Side-chain preferences of a minibinder against demethylmenaquinone methyltransferase

The site on this demethylmenaquinone methyltransferase from Planctomycetota poses a problem of mixed chemistry. Its helices and loops present tryptophans, phenylalanines and leucines alongside charged side chains, so a binder has to cover greasy surface without stranding polar groups away from water. The structures and the changes in binding described here all come from computation, not measurement.

Target sequence: MIDLSKPISRWSDLRILWHLLCSPVHGDTHERRLENFYRGQANDYDSFRARMLHGRSDLIAWIPFPDQGIWVDMGAGTGHNLFAAGPRAVKMNQIHLVDLSSSLLQVAQQRIQANQIDNAQIHHTDATLLDLPDASVDVVTFSYSLTMIPDWFAAIETAHRILKPGGLIAVTDFYVSRKHADTDRRQHGWLRRSFWSLWFAADNVFLNGDHLAMLDRRFEIQRCEERLGSVPYLPMARAPYYLFMGRKADSTPIATPTLQVSADTNLSAPNRPDRVH

Starting binder sequence: SVKERFKELLKLMFSDLVSRGVFSEYKEMSDEEILSRFNSSLDRVFETGRMDDARELLEFLFDIAQVVDGEDNDDFFELTFQIIMVYKKFFN

In silico complex, binder last:
């Protein structure tokens, strides 16, 4: 019996896989019943993407969630990170699940209700437009979501804005890696890289080499790992991904607003209680 | 379209294998015949989306795979897997 949860390397296994993935019969009522049976097995193809999303549980395990804190999950989907946190999520004061997909959030809502979770709130909105107060959250997470946000820069800036000083951002995603670049210099290697780039783009996943650099610039790095993830069924294929946890600086020494006939619109009042100098 | 871009990319990948002599031990067909058969079969799969056309293409690939070994086998295996993935994505 072939085990399709493991990499395959035999041509007979590939023939079996193609049958399982692509073999529903259309037609009369009998053929529709067979199609429905094989469609249940075709869910294995939908799990292909999920099995490529490495490191999500590890990222959540890195985070020291504060009791009674506030957590925002950007691109929360069906709520995977919430349930990966498990009992630690129960101790939070408020959890915000943010996504643009109403269908994914409907699944998240059903899971929240089924598990009687009363501290999670769903936001069907763009991550860049999330209306939470400045410096109000303890943790912001992005799991395989920055690559799906066209204005990823604004999403990271929103995360920075809403985080408290000392608050944490944690990110895992695919990326364009220099450390783990596919070094196959044959024409076949270039074509392989082009195929996967197109494959991700067809699912609105746009790999980027700049996300990690901006995270490092905006946050004080606490932990960062650049990894290679296995690709289901392919023993030789690897997909680069990273895990990043960074901290928003507690406070920045604010250069006294000097001077500023040239800064006449500058509203740096010296008496503000949040300024130290 | 994205579907057409996949088709052209798959053709380029197969053409690369043929140009490297990967199927040279397949005595029933020349390299030119193998390439032509692949290209026409792939075109038909993308034009019709029909399972019978996809099955015909894949049975051809499985047949010529019998003469492929070494690192060339890995490249051809990966391409065949990619064809299956693309078919599932757009037609099934």
């Amino acid at each position: 019996m072939i085990d399709l949860s493991k990499p395959i390397s035999r041509w007979s296994d590939l023939r079996i896989l193609w049958h399982l993935l692509c073999s529903p019969v259309h037609g009369d009522t009998h053929e529709r019943r067979l199609e429905n049976f094989y469609r249940g097995q075709a869910n294995d193809y939908d799990s292909f993407r999920a099995r490529m999303l490495h490191g999500r549980s590890d990222l959540i395990a890195w985070i020291p969630f504060p009791d009674q804190g506030i957590w925002v999950d950007m691109g929360a989907g069906t709520g995977h990170n919430l349930f990966a946190a498990g009992p630690r999520a129960v101790k939070m004061n408020q959890i915000h699940l943010v996504d643009l997909s109403s269908s994914l959030l409907q699944v998240a809502q059903q899971r929240i209700q089924a598990n009687q979770i009363d501290n999670a709130q769903i936001h069907h909105t763009d991550a860049t437009l999330l209306d939470l107060p400045d410096a109000s959250v303890d943790v912001v997470t992005f799991s395989y979501s920055l690559t799906m946000i066209p204005d990823w820069f604004a999403a990271i800036e929103t995360a920075h804005r809403i985080l408290k000083p000392g608050g944490l951002i944690a990110v895992t995603d695919f990326y364009v890696s220099r450390k783990h670049a596919d070094t196959d210099r044959r024409q076949h290697g270039w074509l392989r890289r082009s195929f996967w780039s197109l494959w991700f783009a067809a699912d609105n996943v746009f790999l980027n080499g700049d996300h990690l650099a901006m995270l490092d610039r905006r946050f004080e790095i606490q932990r960062c790992e650049e990894r290679l993830g296995s690709v289901p069924y392919l023993p030789m294929a690897r997909a680069p991904y990273y895990l990043f946890m960074g901290r928003k600086a507690d406070s920045t020494p604010i250069a006294t607003p000097t001077l500023q006939v040239s800064a006449d619109t500058n509203l740096s009042a010296p008496n503000r209680p949040d300024r130290v100098h | 379209s994205v579907k057409e871009r996949f088709k052209e990319l798959l053709k380029l990948m197969f053409s690369d294998l043929v140009s490297r002599g990967v199927f040279s031990e397949y005595k029933e067909m020349s390299d030119e015949e193998i390439l032509s058969r692949f290209n026409s079969s792939l075109d038909r799969v993308f034009e019709t989306g029909r399972m019978d056309d996809a099955r015909e293409l894949l049975e051809f690939l499985f047949d010529i795979a019998q003469v492929v070994d070494g690192e060339d086998n890995d490249d051809f295996f990966e391409l065949t897997f990619q064809i299956i993935m693309v078919y599932k994505k757009f037609f099934n």

The 92-residue binder meets the target through helices 1, 3 and 4. Each variant is made from, and compared with, the reference, meaning the best design so far. Initially this is the starting sequence.

Variant 1 combines L58Y and E59K in helix 3 with F76N in helix 4. Binder Leu58 rests on target Trp18, Glu59 forms a salt bridge with target Arg15, and Phe76 touches target Trp11. Predicted binding is greatly reduced, and no reliable bound arrangement emerges. Charge reversal beside the arginine and altered packing at the tryptophans are plausible causes, but they cannot be separated.

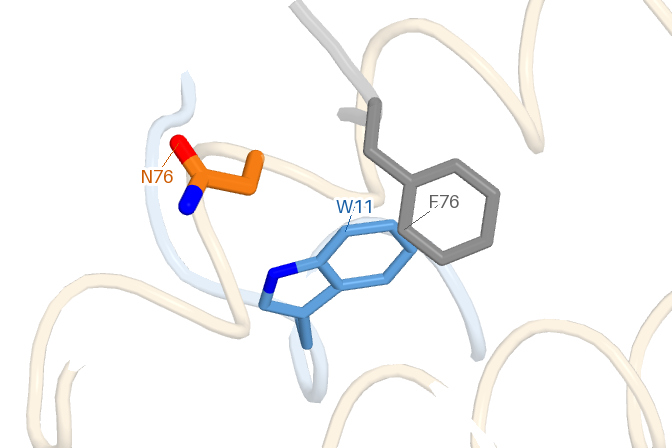
F76N beside target Trp11, with the variant overlaid on the reference pose, the old side chain in gray, the new one in orange and the target in blue. Each close-up shows one of several predicted models, with close polar atoms joined by dashes; only those that persist from model to model count as bonds in the text.

Variant 2 carries V2S in helix 1, and D75Y and F77M in helix 4. Binder Val2 grazes target Leu198 and Ala202, Asp75 pairs with target Arg186 and touches His188, and Phe77 lies against target Ile8 through Trp11 and Leu14. The variant underperforms in silico. Ser2 remains marginal, Tyr75 keeps the histidine contact without the salt bridge, and Met77 no longer reaches target Leu14. Either loss could contribute.

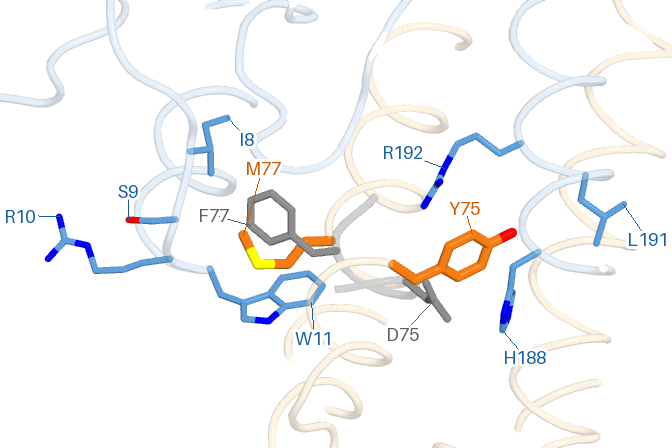
F77M and D75Y with target Ile8, Ser9, Arg10, Trp11 and His188.

In variant 3, L9Y in helix 1 accompanies L58F and F77G. Binder Leu9 contacts target Ser194 and Phe195, Leu58 meets target Trp18, and Phe77 covers the stretch around target Trp11. Predicted affinity is much lower, and the binder cannot be placed with confidence. Glycine removes a broad contact and may loosen helix 4, although the added rings could also interfere.

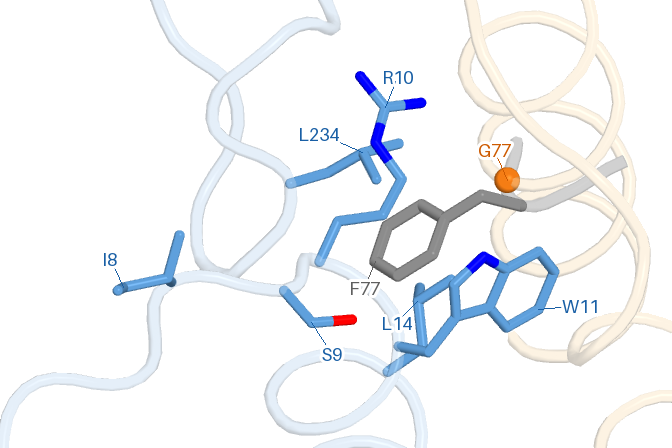
F77G with target Ile8 through Trp11, Leu14 and Leu234.

Variant 4 has the single helix 1 mutation D16S, at an aspartate touching target Gln187. Predicted binding is reduced. Ser16 only brushes target Gln187, His188 and Leu191, and the salt bridge from binder Asp75 to target Arg186 disappears. The shorter, neutral side chain probably supports this polar patch less well.

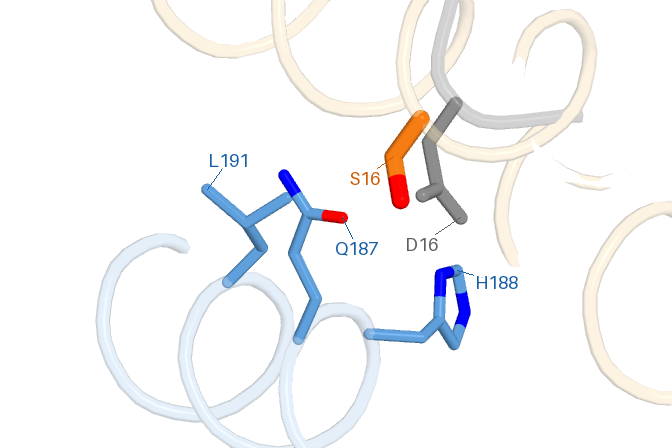
D16S with target Gln187, His188 and Leu191.

Variant 5 introduces I84Y in helix 4, where the isoleucine sits against target Leu14 and Trp18. It underperforms in silico by a wide margin. Tyr84 retains both partners and adds target Leu17 and Leu21, while binder Phe81 loses its own contact with target Leu17. The rigid ring may crowd its neighbors, so touching more residues need not mean a better fit.

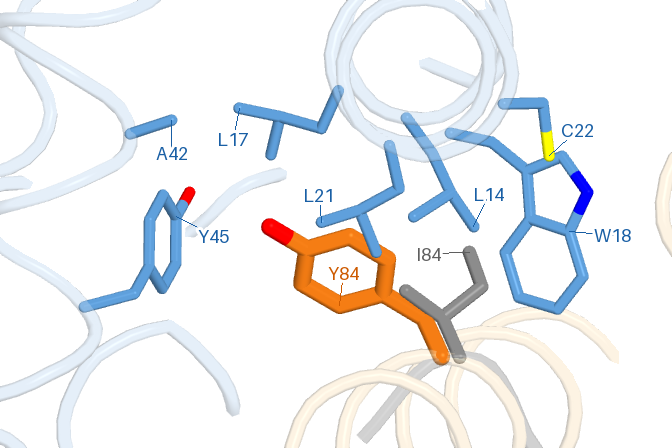
I84Y among target Leu14, Leu17, Trp18 and Leu21.

Variant 6 joins R55F and A65M in helix 3 to E78D in helix 4. Binder Arg55 skims target Trp18, Ala65 touches target Trp11, and Glu78 forms a salt bridge with target Arg192. Predicted binding is sharply reduced. Phe55 meets target Trp18 and His19, and Met65 stays on target Trp11, but Asp78 contacts target Leu234 instead of the arginine. Aspartate may be too short for the ion pair, though its effect is not isolated.

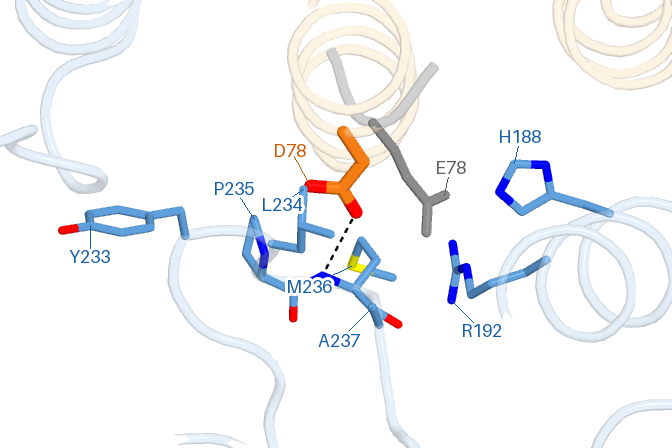
E78D with target His188, Arg192 and the loop around Leu234.

Variant 7 contains E59D, I84F and M85N. Binder Glu59 pairs with target Arg15, Ile84 contacts target Leu14 and Trp18, and Met85 lies against target Phe48 and Trp199. Predicted affinity is far lower. Asp59 has no steady partner, Phe84 spreads to target Leu17, Leu21 and Tyr45, and Asn85 hydrogen-bonds to that tyrosine while leaving target Phe48. Binder Phe81 again loses target Leu17, consistent with crowding by a ring at position 84, although the lost salt bridge and methionine may matter too.

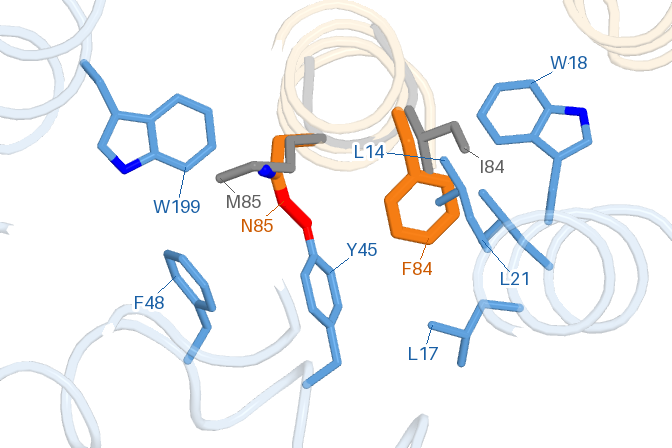
I84F and M85N with target Leu17, Trp18, Tyr45, Phe48 and Trp199.

Variant 8 makes D75Y alone, replacing the aspartate that engages target Arg186 and His188. Predicted binding is strongly reduced. Tyr75 leans on target His188 and Arg192 but cannot form a salt bridge, which suggests that the negative charge matters. The contacts do not explain why variant 2, which includes this mutation, suffers less.

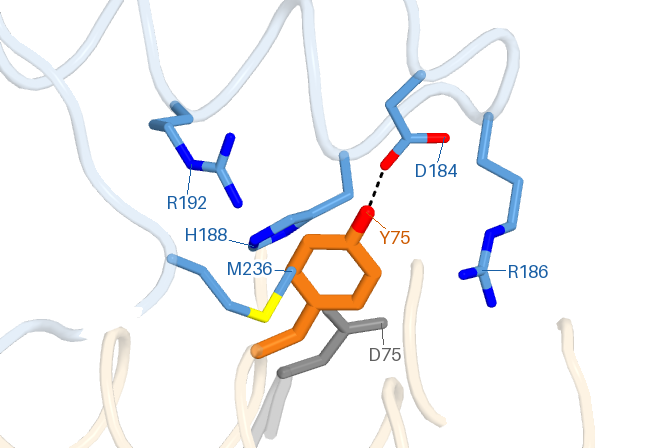
D75Y with target Arg186, His188 and Arg192.

Variant 9 brings together M13Q in helix 1 and F76V and F81Q in helix 4. Binder Met13 touches target Leu191, Phe76 touches target Trp11, and Phe81 spans target Leu14, Leu17, Tyr233 and Leu234. The combination underperforms markedly in silico. Gln13 keeps its partner, Val76 scarcely reaches the tryptophan, and Gln81 gives up target Leu17 and Tyr233. Poorer nonpolar coverage is a likely cause, with no single mutation clearly responsible.

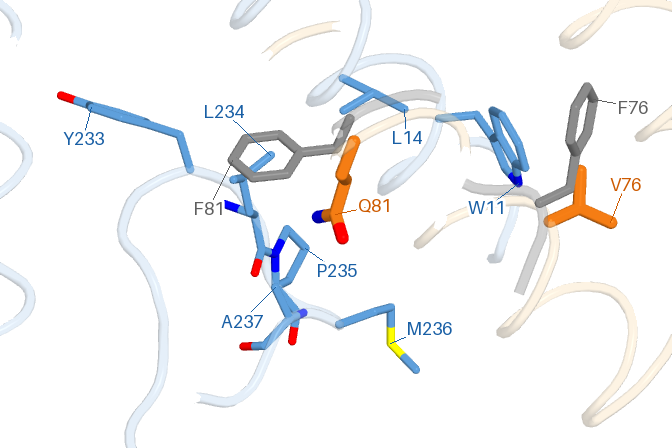
F81Q and F76V with target Trp11, Leu14, Tyr233 and Leu234.

Variant 10 comprises L12A in helix 1 and F81K and K88R in helix 4. Binder Leu12 contacts target Leu191, and Phe81 occupies the hydrophobic patch just described. Binder Lys88 touches target Leu21 and Cys22 and hydrogen-bonds to that leucine's backbone. Predicted affinity is much lower, with no dependable binding geometry. Placing a lysine among leucines is probably costly, though the other mutations may contribute.

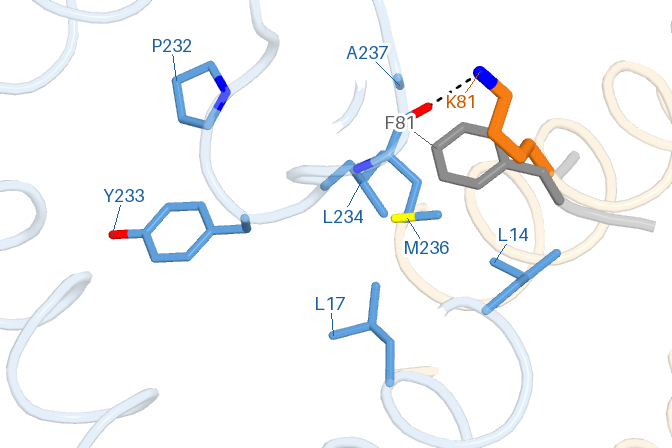
F81K with target Leu14, Leu17, Pro232, Tyr233 and Leu234.

Variant 11 makes F62I in helix 3, where the ring contacts target Trp11, Leu14, Arg15 and Trp18. Predicted binding is greatly reduced. Ile62 holds only target Trp11 and Arg15, suggesting that a compact, branched side chain cannot span successive turns of the target helix as the ring does.

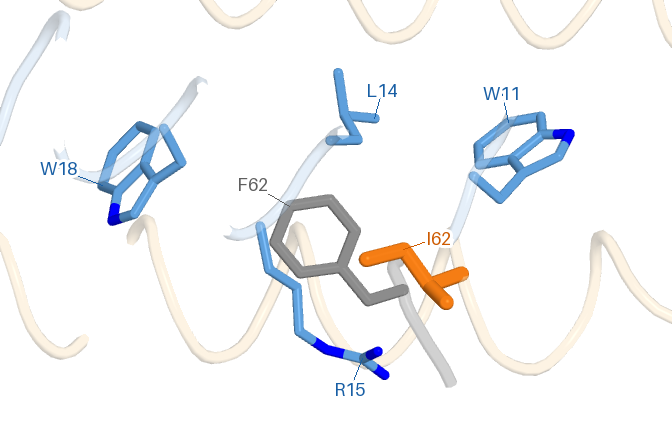
F62I against target Trp11, Leu14, Arg15 and Trp18.

In variant 12, K88I replaces the lysine that lies along target Leu21 and Cys22 and bonds to the backbone there. The variant underperforms heavily in silico. Ile88 makes only glancing contact with target Gln41, and binder Tyr87 loses target Cys22. Lysine's reach and hydrogen-bonding tip probably help secure this end of helix 4.

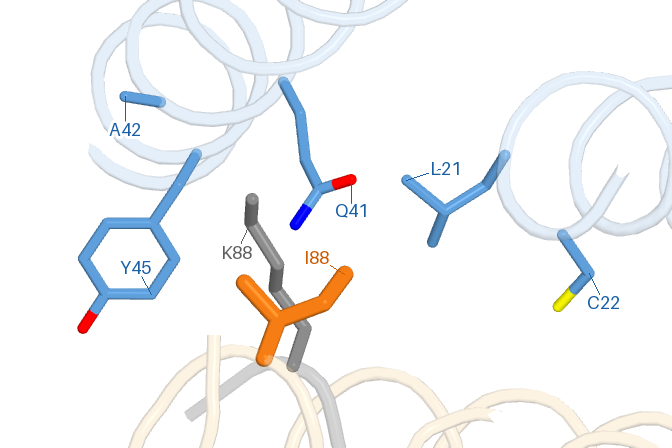
K88I with target Leu21, Cys22, Gln41 and Tyr45.

Variant 13 combines R5W in helix 1 with V86M and K89L in helix 4. Binder Arg5 touches target Leu198, Val86 touches target Phe195, and Lys89 lies across target Trp199 while pairing with target Asp203. Predicted affinity is far lower, and the position of the binder is uncertain. Removal of the salt bridge, added bulk at the other sites, or both could account for this.

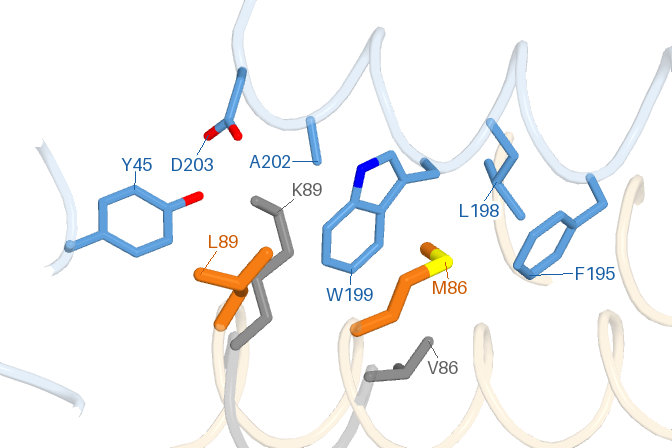
K89L and V86M with target Phe195, Trp199 and Asp203.

Variant 14 carries A54G in helix 3, where the methyl group rests on target Trp18. Predicted binding is reduced. Gly54 hardly meets the ring, and binder Lys88 and Asn92 lose their hydrogen bonds to the target backbone at Leu21 and Cys22. Both the missing methyl and glycine's flexibility may play a part.

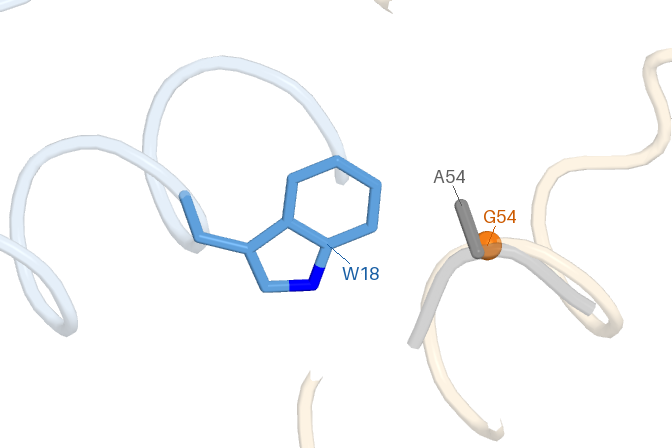
A54G beside target Trp18.

Variant 15 places F77Y, Q82F and I84M in helix 4. Binder Phe77 contacts target Ile8 through Trp11 and Leu14, Gln82 touches target Phe195, and Ile84 meets target Leu14 and Trp18. Predicted binding is improved, and the variant becomes the reference, carrying all three mutations forward. Tyr77 trades target Ile8 and Ser9 for the target loop at Leu234, Pro235 and Met236, and hydrogen-bonds to the backbone of target Tyr233. Phe82 covers target Arg192, Phe195 and Trp196, while Met84 keeps the isoleucine's partners. The new hydrogen bond and broader aromatic packing are plausible sources of the gain, and flexible methionine may fit where rings do not, but no mutation can be credited alone.

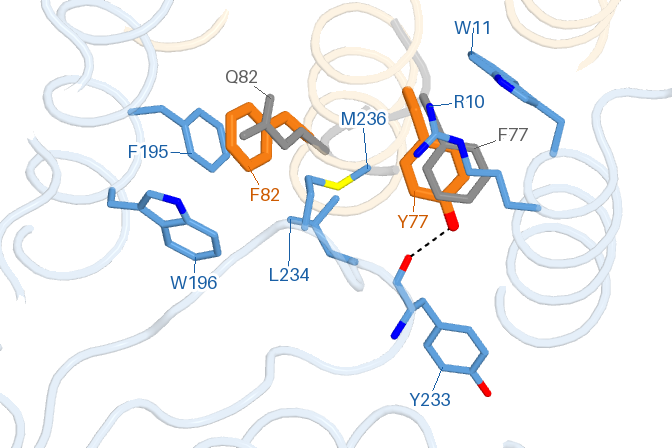
F77Y and Q82F with target Arg10, Trp11, Phe195, Trp196, Tyr233 and Leu234.

Variant 16 adds F76R to this reference, at the ring touching target Trp11. Predicted binding is essentially unchanged, and the mutation is not retained. Arg76 still lies against the tryptophan. Elsewhere, binder Lys88 gains a salt bridge to target Asp46, while binder Phe62 loses target Leu14. Arginine's long chain and flat tip can plausibly substitute for a ring here.

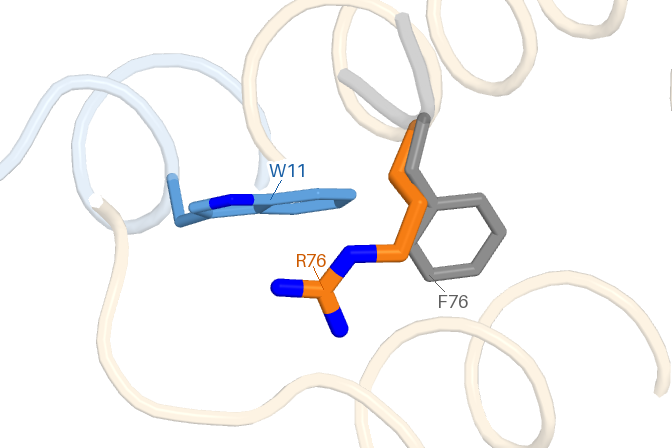
F76R beside target Trp11.

Variant 17 makes F81Y, at a ring that in the reference contacts target Leu14, Leu17, Phe48, Tyr233 and Leu234. It outperforms the reference in silico and replaces it. Tyr81 keeps these partners apart from Phe48 and adds a hydrogen bond to the backbone of target Pro232. The hydroxyl appears to supply a polar anchor while the ring preserves packing that glutamine and lysine are less able to provide.

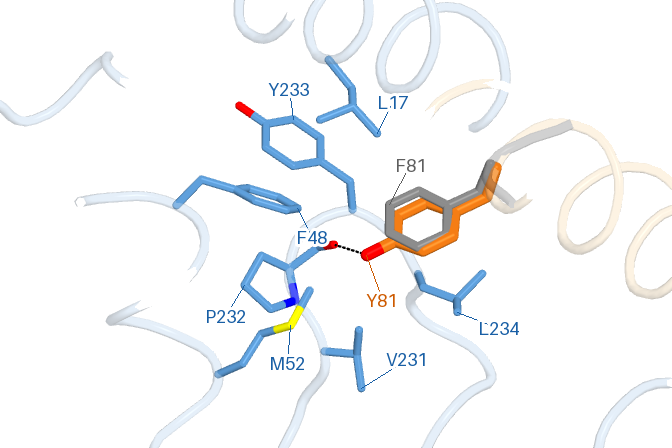
F81Y with target Leu17, Phe48, Pro232, Tyr233 and Leu234.

The best design overall is variant 17, which carries F77Y, F81Y, Q82F and I84M. Its predicted binding is greatly improved over the start, and its interface is modelled with confidence.

Final binder sequence: SVKERFKELLKLMFSDLVSRGVFSEYKEMSDEEILSRFNSSLDRVFETGRMDDARELLEFLFDIAQVVDGEDNDDFYELTYFIMMVYKKFFN

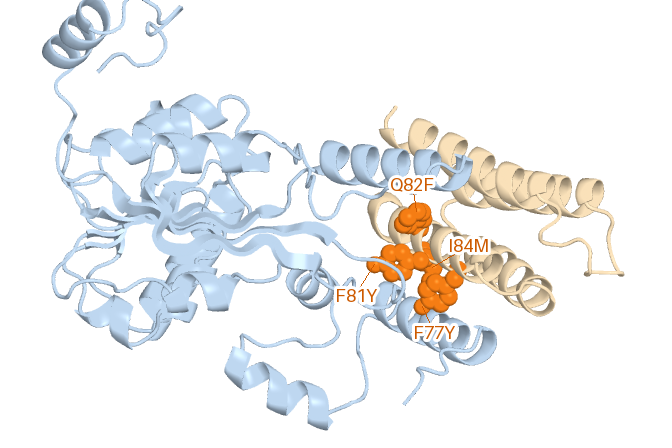
The final complex, with the target in pale blue, the binder in pale orange and the side chains that differ from the start as orange spheres.

The predictions favor an interface centered on binder helix 4, with tyrosines at positions 77 and 81 that cover hydrophobic surface and hydrogen-bond to the backbone of the target's Pro232–Tyr233 loop. The evidence is most direct for Tyr81, since Tyr77, Phe82 and Met84 are supported only as a group. Single mutations also favor keeping the binder's broad ring at Phe62, the methyl of Ala54, the long hydrogen-bond donor Lys88, and the acids Asp16 and Asp75 near target Arg186 to His188. Combined mutations give weaker support for keeping binder Leu58, Glu78, Met85 and Lys89, while position 76 accepts phenylalanine or arginine. The predictions disfavor aromatic rings at position 84, glycine at the helical contacts tried, glutamine or lysine at position 81 in the combinations tried, and swapping a well-placed charged side chain for a hydrophobic one.